# Nanobody design against a Pseudomonas antibiotic biosynthesis monooxygenase

Sequence of the target, an antibiotic biosynthesis monooxygenase from Pseudomonas: MTTYQRALIRANNGCDEVLGAYLCEAFDHASSIAGCTAFTIEADPQFSSSWRLNATWESTEAMQAFIGGEQLAQVLSHALQQGWIREINCNVPHSRAAA

Starting nanobody, numbered sequentially along its chain: EVQLVESGGGLVQAGGSLRLSCAASGRIFYFNVVGWFRQAPGKERTFVARITWSSGSTYYADSVKGRFTISRDNAKNTVYLQMNSLKPEDTAIYYCAALVVDEDYSINLYWGQGTQVTVSS

Co-folded model of the target and the binder:
């Protein structure tokens, strides 16, 4: 089942360009992640100093494995330790059938 | 919602030790990464240490490497920062930050309110 995921990452003051460049470089290999069918990074048109990350997955299980995986943890922890990140918000739409 | 509450700060002499705790509560399925940051008066908040939840991999700022140890207690949703050989330049408000995954696999960054550490010479 195809799953869509969107994240908003807001940069600290003066860090928007360095954060965006890092995210693009770090997720250069995201398309090689099992079950990831698309991954894009773009400047958010509504919120300054913010980056919008969009990912599409062939299954919920593939998305869940990525969210809990070490690659994401390492990428985000690096950006945090550099002081580039102010906020991270990623909400996953429900695809669960109602009982 | 998720709340992070730091504790264990206080006044200590140079060369002394403190152990900070960051207790998380609320809607938590698991953590992605948890870290400690600090902010001295009039300065930007800077990185201290972090631990990844899946592997337990740690990383430290050069200024604290060898003196500070980050650790976790999965059962208590708590992360610790053991601070040894404290120096006056370690004086700051220490903040816990966590990238938290909920049961819907939404992931958000949370910050604690901070705990003051003061190291007297």
């Amino acid at each position: 089942m195809t799953t869509y995921q969107r994240a908003l990452i807001r940069a600290n003051n003066g860090c928007d360009e360095v954060l965006g460049a890092y995210l693009c470089e770090a997720f250069d290999h995201a398309s090689s992640i099992a079950g990831c069918t698309a991954f894009t990074i773009e400047a958010d048109p509504q919120f300054s100093s913010s980056w919008r990350l969009n990912a599409t997955w062939e299954s919920t299980e593939a998305m869940q494995a990525f969210i809990g995986g070490e690659q994401l943890a390492q990428v985000l922890s690096h950006a945090l330790q550099q002081g580039w990140i102010r906020e991270i918000n990623c909400n996953v739409p429900h695809s669960r059938a109602a009982a | 919602e998720v709340q992070l509450v730091e504790s264990g700060g206080g006044l200590v002499q140079a060369g002394g030790s403190l152990r900070l705790s960051c207790a998380a509560s609320g809607r938590i399925f698991y953590f992605n990464v948890v870290g400690w940051f600090r902010q001295a008066p009039g300065k930007e908040r800077t990185f201290v240490a972090r631990i990844t939840w899946s592997s337990g991999s740690t990383y430290y700022a050069d200024s604290v490497k060898g003196r500070f140890t980050i650790s976790r207690d999965n059962a208590k949703n708590t992360v610790y920062l053991q601070m040894n050989s404290l120096k006056p330049e370690d004086t700051a408000i220490y903040y816990c930050a966590a990238l938290v995954v909920d049961e819907d696999y939404s992931i958000n960054l949370y910050w604690g309110q901070g705990t003051q550490v003061t190291v007297s010479s």

All structures and binding effects described here were computed, not measured.

Step 1. The swap Tyr105→Ala removed a CDR3 ring that lay against Met63, Gln64 and Ile67 in a target helix. It was predicted to destabilize the complex, and the starting sequence remained the working design. Ala105 still touched Met63 and made a backbone hydrogen bond to target Gln5, but it reached neither Gln64 nor Ile67. Binder Ser106 also lost its hydrogen bond to the backbone of target Val92. The smaller contact area and the disturbed neighbour probably outweighed the new bond in this design.

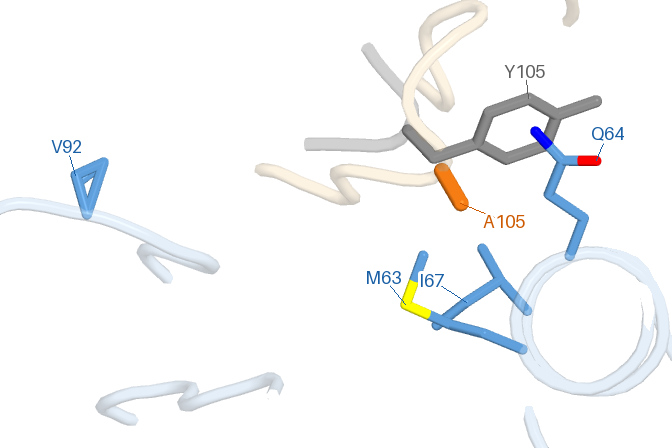
Tyr105→Ala near target Met63, Gln64, Ile67 and Val92, with the old side chain in gray, the new one in orange and target residues in blue. Each close-up shows one of several predicted models, with close polar atoms joined by dashes; only those that persist from model to model count as bonds in the text.

Step 2. Asn108→Thr changed a CDR3 residue that only grazed the target from Ile88 to Asn91, at the end of a strand. The modelled interface deteriorated, and the swap was dropped. Thr108 brushed just Ile88 and Asn89. Binder Ile107 gained contact with target Ile67, but Ser106 lost its bond to target Val92 and Leu109 left target Glu87. Threonine branches close to the backbone and may have shifted how this stretch of the loop lay along the strand.

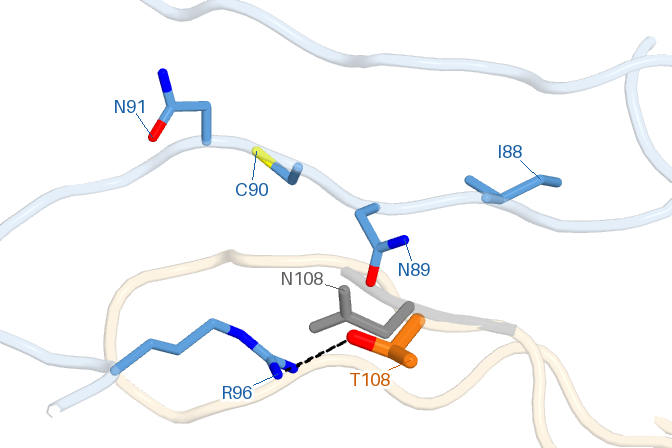
Asn108→Thr beside target Ile88, Asn89, Cys90 and Asn91.

Step 3. In CDR2, Arg50→His replaced a residue that touched and hydrogen-bonded to the target's helical Ser77. This swap was expected to help and entered the working design. His50 kept both interactions and added contact with target Gln81. Elsewhere, binder Asn108 gained a hydrogen bond to the backbone of target Cys90, while Leu109 lost contact with target Leu80. A compact polar ring may suit these uncharged polar residues better than a long, flexible, charged side chain.

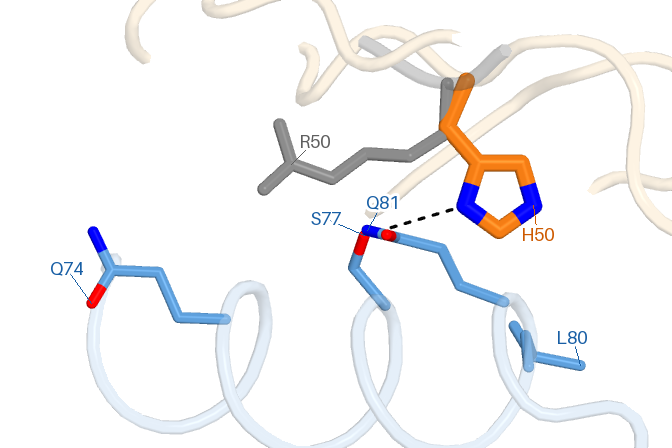
Arg50→His facing target Gln74, Ser77, Leu80 and Gln81.

Step 4. Asn32→Leu in CDR1, Thr52→Ile in CDR2 and Ser106→Asn in CDR3 were made together. Asn32 had bonded to the backbone of target Ile67 and touched Ala73, Thr52 had hydrogen-bonded to target Glu70, and Ser106 had touched target Asn91 and bonded to the Val92 backbone. The modelled interface improved, so all three were carried forward. Ile52 lay across target Ala73, Gln74 and Ser77, and binder Val33 also reached Ser77. Leu32 made only glancing contacts, Asn106 kept the Val92 bond, and binder Asn108 lost its bond to target Cys90. Broader nonpolar coverage of the helix plausibly repaid the lost hydrogen bonds, though no single swap could be credited.

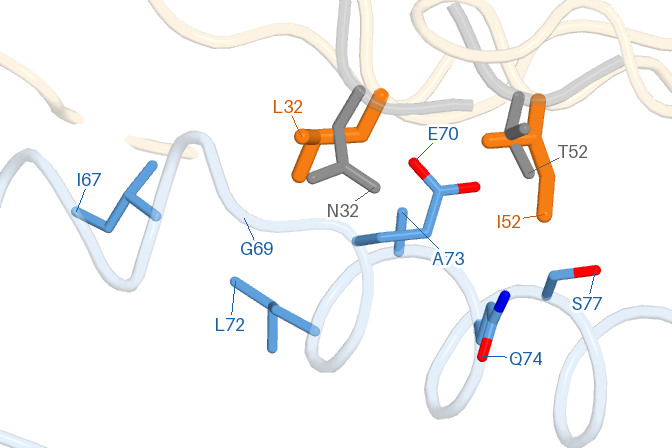
Thr52→Ile and Asn32→Leu near target Ile67, Glu70, Leu72, Ala73, Gln74 and Ser77.

Step 5. Ile107→Trp enlarged a CDR3 residue that touched target Ile67 and Cys90 and shared a backbone hydrogen bond with Cys90. The swap was predicted to stabilize the complex and joined the working design. Trp107 preserved those interactions and also reached target Ala7, Leu72, Leu76 and Ile88. Binder Asn108 regained its Cys90 bond, although Tyr105 left target Met63. The large indole ring probably filled a hydrophobic pocket between the target's helical face and its strands that isoleucine had only partly occupied.

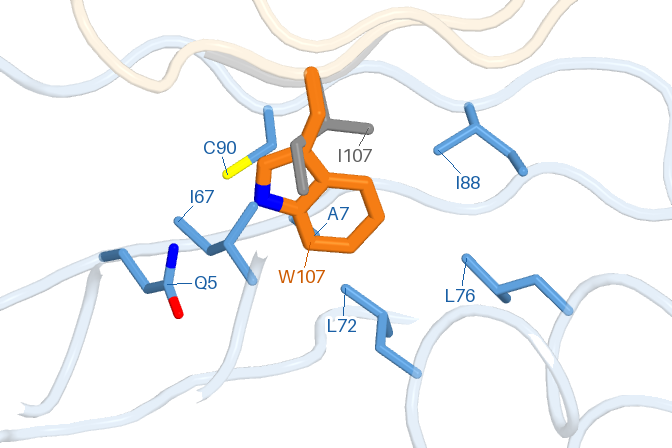
Ile107→Trp among target Ala7, Ile67, Leu72, Leu76, Ile88 and Cys90.

Step 6. This step combined Val33→Ser, Ser54→Arg and Tyr105→Ala. Val33 in CDR1 had rested on target Ser77, Ser54 in CDR2 had bonded to target Glu70, and Tyr105 had covered target Gln64 and Ile67. The modelled interface held about level, and the working design stayed as it was. New hydrogen bonds joined Ser33 to target Ser77, Arg54 to the target Gly68 backbone, and the Ala105 backbone to target Gln5. Binder Leu32 settled onto target Leu72 and Ala73, but Ile52 lost its hold on the helix. Gains and losses may have cancelled, masking the cost that Ala105 showed alone in step 1.

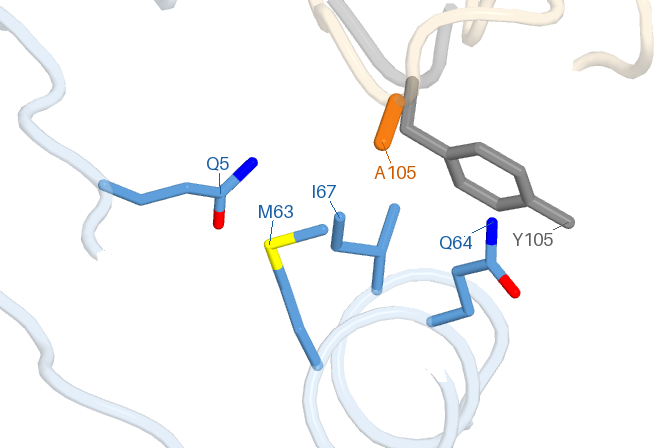
Tyr105→Ala near target Gln5, Met63, Gln64 and Ile67.

Step 7. Tyr30→Ser, Asn106→Ser and Trp107→Leu each shortened a side chain. Tyr30 in CDR1 had touched target Gly68 and bonded to its backbone, Asn106 had contacted target Asn91 and Val92, and Trp107 had occupied the pocket. Together they were expected to hurt, and none was kept. Ser30 made no lasting contact, Ser106 only skimmed the target, and Leu107 retained just the backbone bond to target Cys90. Binder Asn108 lost its own Cys90 bond. Vacating the pocket with nothing to compensate was a plausible cause, but the swaps were not separated here.

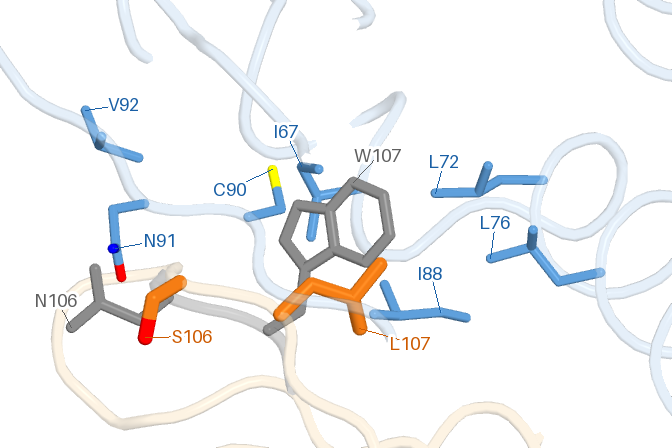
Trp107→Leu and Asn106→Ser near target Ile67, Leu72, Leu76, Ile88, Cys90, Asn91 and Val92.

Step 8. Tyr105→Gln, Asn106→Val and Asn108→Tyr reworked CDR3. Tyr105 had lain on target Gln64 and Ile67, Asn106 had bonded to target Val92, and Asn108 had hydrogen-bonded to target Asn89, Asn91 and the Cys90 backbone. The modelled interface deteriorated sharply, and the set was rejected. Gln105 contacted target Gln5 and Met63, Val106 touched target His94, and Tyr108 merely leaned on target Asn89. The hydrogen bonds of both asparagines were gone, and binder Trp107 slipped off target Leu76 and Cys90. Losing that polar network probably loosened the loop's fit against the strand.

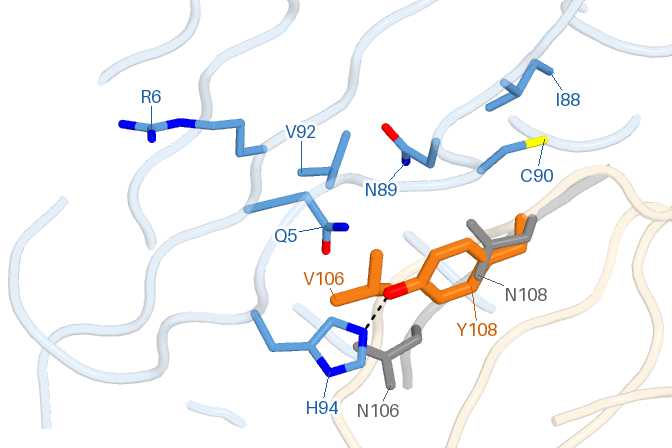
Asn108→Tyr and Asn106→Val along target Ile88, Asn89, Cys90, Val92 and His94.

Step 9. Tyr59→Trp in CDR2 was combined with Asn106→Thr and Leu109→Arg in CDR3. Tyr59 had touched target Gln81, Asn106 had contacted target Asn91 and Val92, and Leu109 had rested on target Ile88 while pairing with its backbone. These swaps were predicted to destabilize the complex strongly and were discarded. Trp59 still met Gln81, but Thr106 lost the Val92 bond, and Arg109 abandoned Ile88 for target Leu80. Binder Phe37, in the framework, lost its contact with Leu80. A charged side chain in this hydrophobic patch, together with broken strand pairing, was the likeliest explanation, although arginine was not tested alone.

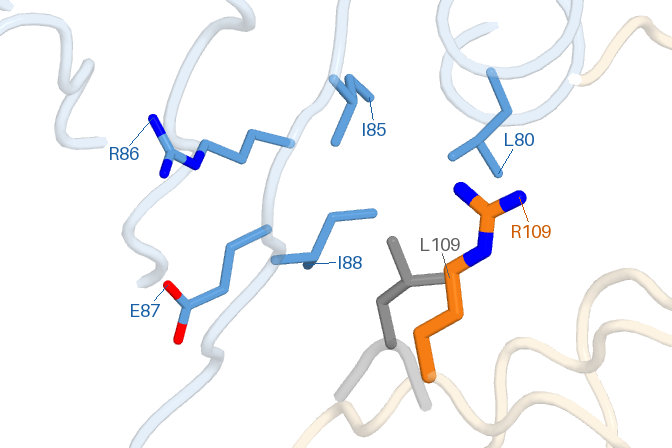
Leu109→Arg near target Leu80, Ile85, Arg86, Glu87 and Ile88.

Step 10. Asn106→Gly removed the side chain from a residue that touched target Asn91 and bonded to the Val92 backbone. Predicted stability was essentially unchanged, so the working design kept asparagine. Gly106 made only faint contacts, but binder Asp104 reached target Val92, and Tyr105 gained a backbone bond to target Gln5 and contact with Met63. The loop apparently adjusted enough to compensate, suggesting that the Val92 bond was dispensable.

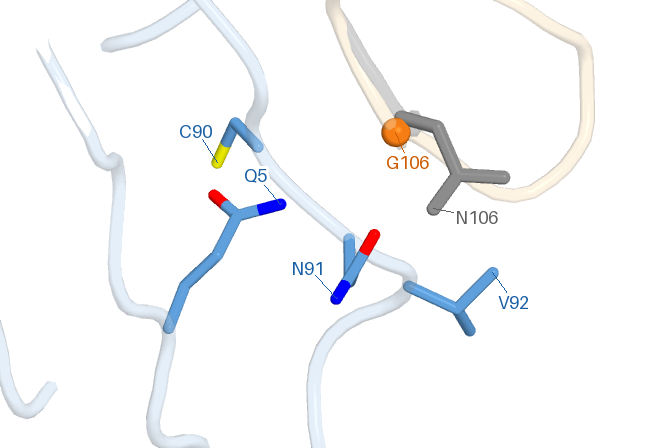
Asn106→Gly beside target Gln5, Cys90, Asn91 and Val92.

Step 11. Leu109→Ile moved the side-chain branch point of the residue that touched target Ile88 and paired with its backbone. The swap was expected to hurt and was not adopted. Ile109 kept both interactions and even added contact with target Glu87, so the contacts did not explain the result. The position may be sensitive to shape as well as hydrophobicity.

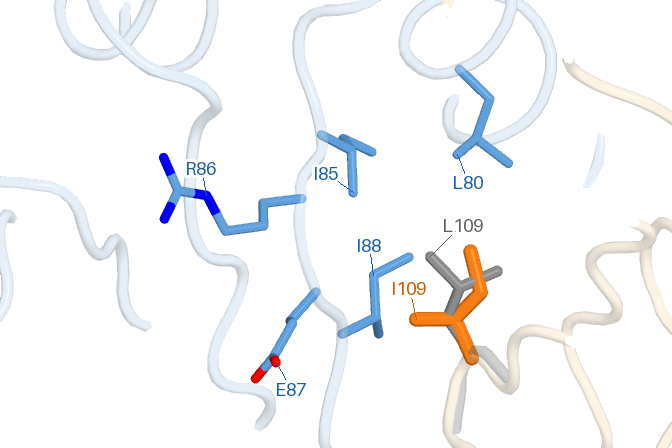
Leu109→Ile near target Leu80, Glu87 and Ile88.

Step 12. Leu32→Pro, Val33→Ala and Ile52→Lys altered residues facing the target's helical surface. Leu32 had brushed target Ile67, Leu72 and Ala73, Val33 had touched Ser77, and Ile52 had covered Ala73, Gln74 and Ser77. A large destabilization was predicted, and the working design was retained. Pro32 touched Ala73, Ala33 scarcely reached Ser77, and Lys52 traded the isoleucine's packing for a salt bridge with target Glu70. Exposed salt bridges often contribute little because water competes for both charges. This one may have been too weak to offset the lost packing and any strain that proline put on CDR1.

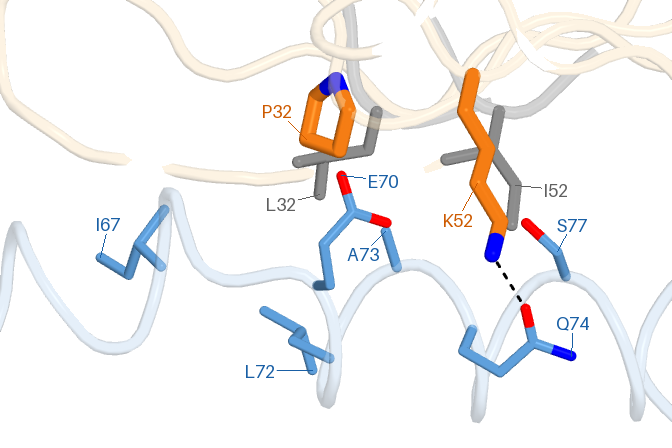
Ile52→Lys and Leu32→Pro near target Ile67, Glu70, Ala73, Gln74 and Ser77.

Step 13. Tyr59→Phe took the hydroxyl off the CDR2 ring that rested on target Gln81. The modelled interface neither improved nor deteriorated appreciably, and tyrosine stayed. Phe59 made the same contact, which suggested that the hydroxyl added little.

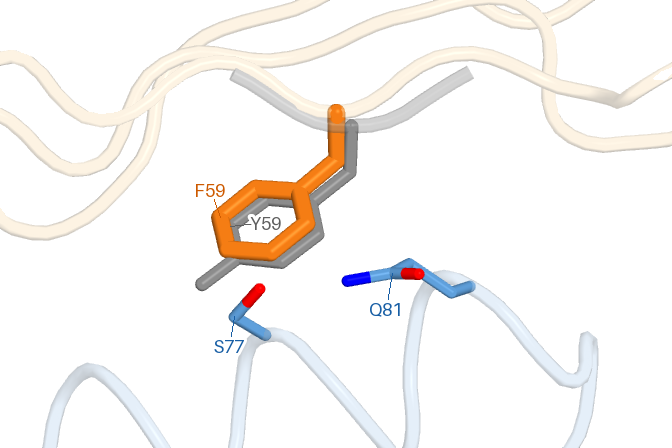
Tyr59→Phe beside target Ser77 and Gln81.

Step 14. Tyr30→Leu replaced the CDR1 residue that touched target Gly68 and hydrogen-bonded to its backbone. It was expected to make little difference and was not carried forward. Leu30 had no persistent contact with the target, so the tyrosine's interactions with Gly68 seemed to contribute little.

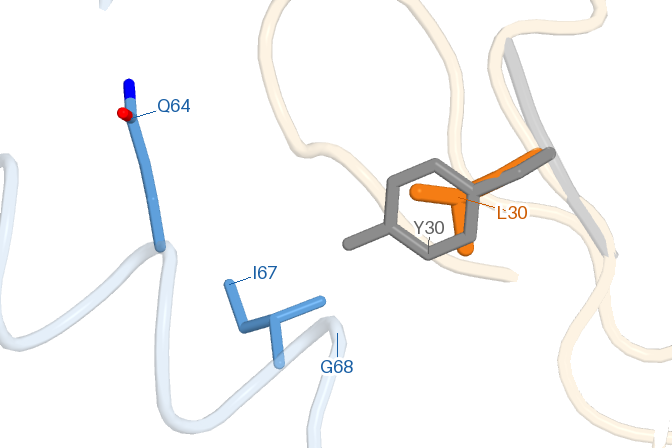
Tyr30→Leu near target Gln64, Ile67 and Gly68.

Step 15. Val33→Thr, Leu99→Trp and Trp107→Val came together. Val33 had touched target Ser77, Leu99 in CDR3 had rested on target Leu76 and Ile88, and Trp107 had filled the adjoining pocket. The combination was expected to hurt badly and was dropped. Thr33 bonded to Ser77, while Trp99 bonded to the Leu76 backbone and extended to target Leu80 and Ile85. Val107, however, touched only target Ile67 and lost the backbone bond to Cys90. Binder Ile52 also left target Ala73 and Ser77. The new contacts probably could not make up for both an emptied pocket and weakened strand pairing.

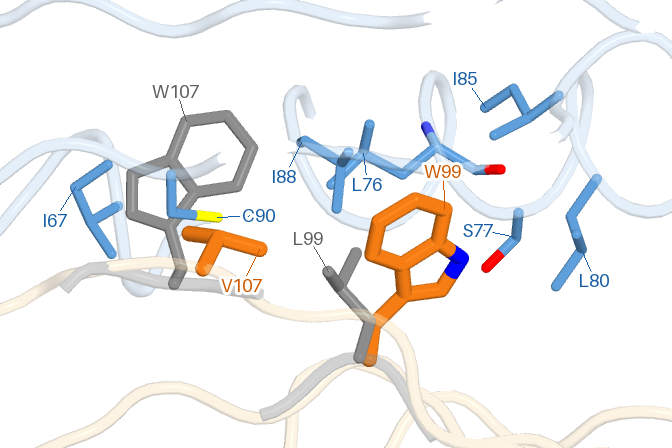
Trp107→Val and Leu99→Trp among target Ile67, Leu76, Leu80, Ile85, Ile88 and Cys90.

Step 16. Tyr30→Thr put a small polar residue in place of the ring that contacted target Gly68. The complex was predicted to be about as stable as before, and the working design was unchanged. Thr30 did not engage the target steadily. Binder Leu32 gained contact with target Leu72 and His50 stopped packing against target Gln81, shifts that apparently had little net effect.

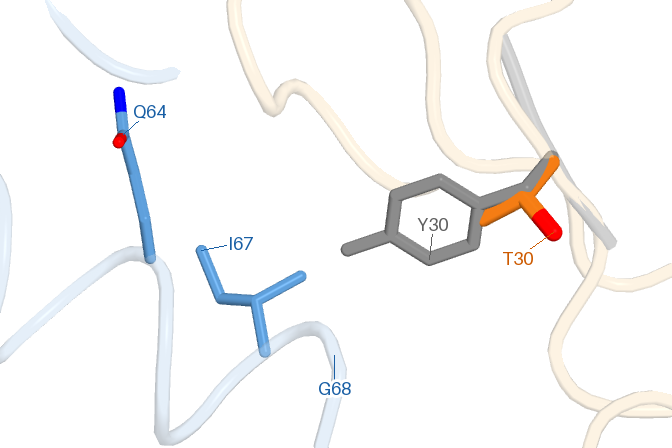
Tyr30→Thr near target Gln64, Ile67 and Gly68.

Step 17. Tyr30→Ser, now made alone, replaced the same partner of target Gly68. No clear help or harm was expected, and Tyr30 remained. Ser30 formed no lasting contact, and binder Leu32 again reached target Leu72. This suggested that the loss in step 7 came from the swaps at binder positions 106 and 107.

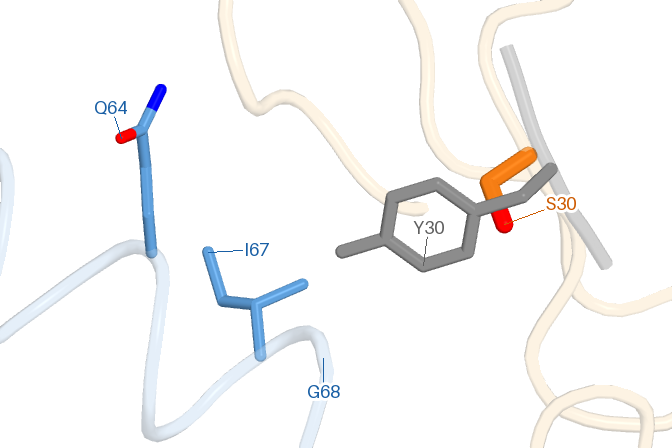
Tyr30→Ser near target Gln64, Ile67 and Gly68.

Step 18. Tyr30→Phe, Leu99→Tyr and Trp107→Ser changed the residues that contacted, respectively, target Gly68, target Leu76 and Ile88, and the hydrophobic pocket. The modelled interface came out about even, and the set was not adopted. Phe30 still touched Gly68, and Tyr99 touched Leu76 and Ile88. Ser107 lost all the pocket packing but kept the backbone bond to target Cys90, unlike Val107 in step 15. The larger ring at position 99 may have partly compensated, as may new contacts of binder Leu32, Val33 and Tyr105 with target Leu72, Leu80 and Met63. The contacts did not fully explain why losing tryptophan was tolerated here.

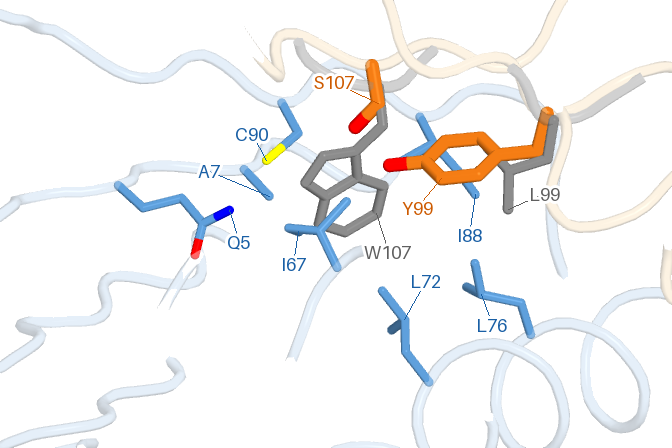
Trp107→Ser and Leu99→Tyr among target Ala7, Ile67, Leu72, Leu76, Ile88 and Cys90.

The best design overall was the one reached in step 5, carrying Asn32→Leu, Arg50→His, Thr52→Ile, Ser106→Asn and Ile107→Trp. It was predicted to bind far better than the starting nanobody, and its interface was modelled with confidence.

Final sequence: EVQLVESGGGLVQAGGSLRLSCAASGRIFYFLVVGWFRQAPGKERTFVAHIIWSSGSTYYADSVKGRFTISRDNAKNTVYLQMNSLKPEDTAIYYCAALVVDEDYNWNLYWGQGTQVTVSS

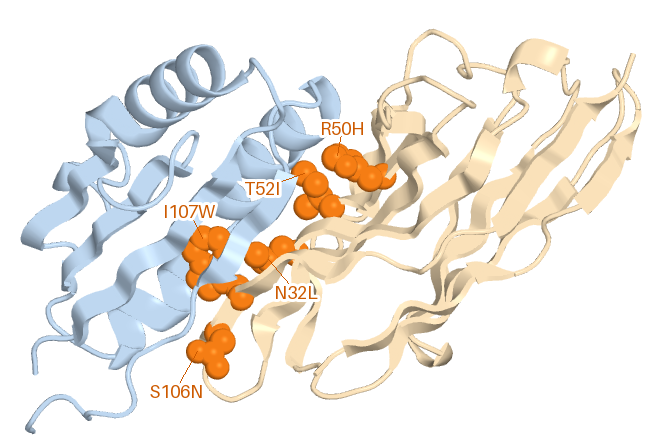
The final complex, with the target in pale blue, the binder in pale orange and side chains that differ from the start as orange spheres.

The predictions favored a binder whose CDR3 paired with the target strand, through backbone bonds from binder positions 107 and 109 to target Cys90 and Ile88. Tryptophan was preferred at 107, in the pocket formed by target Ala7, Ile67, Leu72, Leu76, Ile88 and Cys90, although one combination with Tyr99 did about as well without it. Around it, the models favored leucine at 109, hydrogen-bonding asparagine at 108, tyrosine over alanine at 105, and a hydrophobic side chain at 99.

Against the target helix, they favored histidine at binder position 50 for Ser77 and Gln81, and nonpolar Ile52 and Val33 around Ala73 to Ser77, though support for those two came only from combined swaps. Framework Phe37 and Phe47 touched target Leu80 and Gln81 but were never varied. Binder position 30 tolerated varied side chains, 59 accepted phenylalanine, and 106 accepted glycine.

The predictions argued against threonine at 108 and isoleucine at 109, each unfavorable alone. The largest predicted losses came from combinations that broke the strand pairing, stripped the hydrogen bonds of Asn108, or put a charge in place of nonpolar packing at 52 or 109.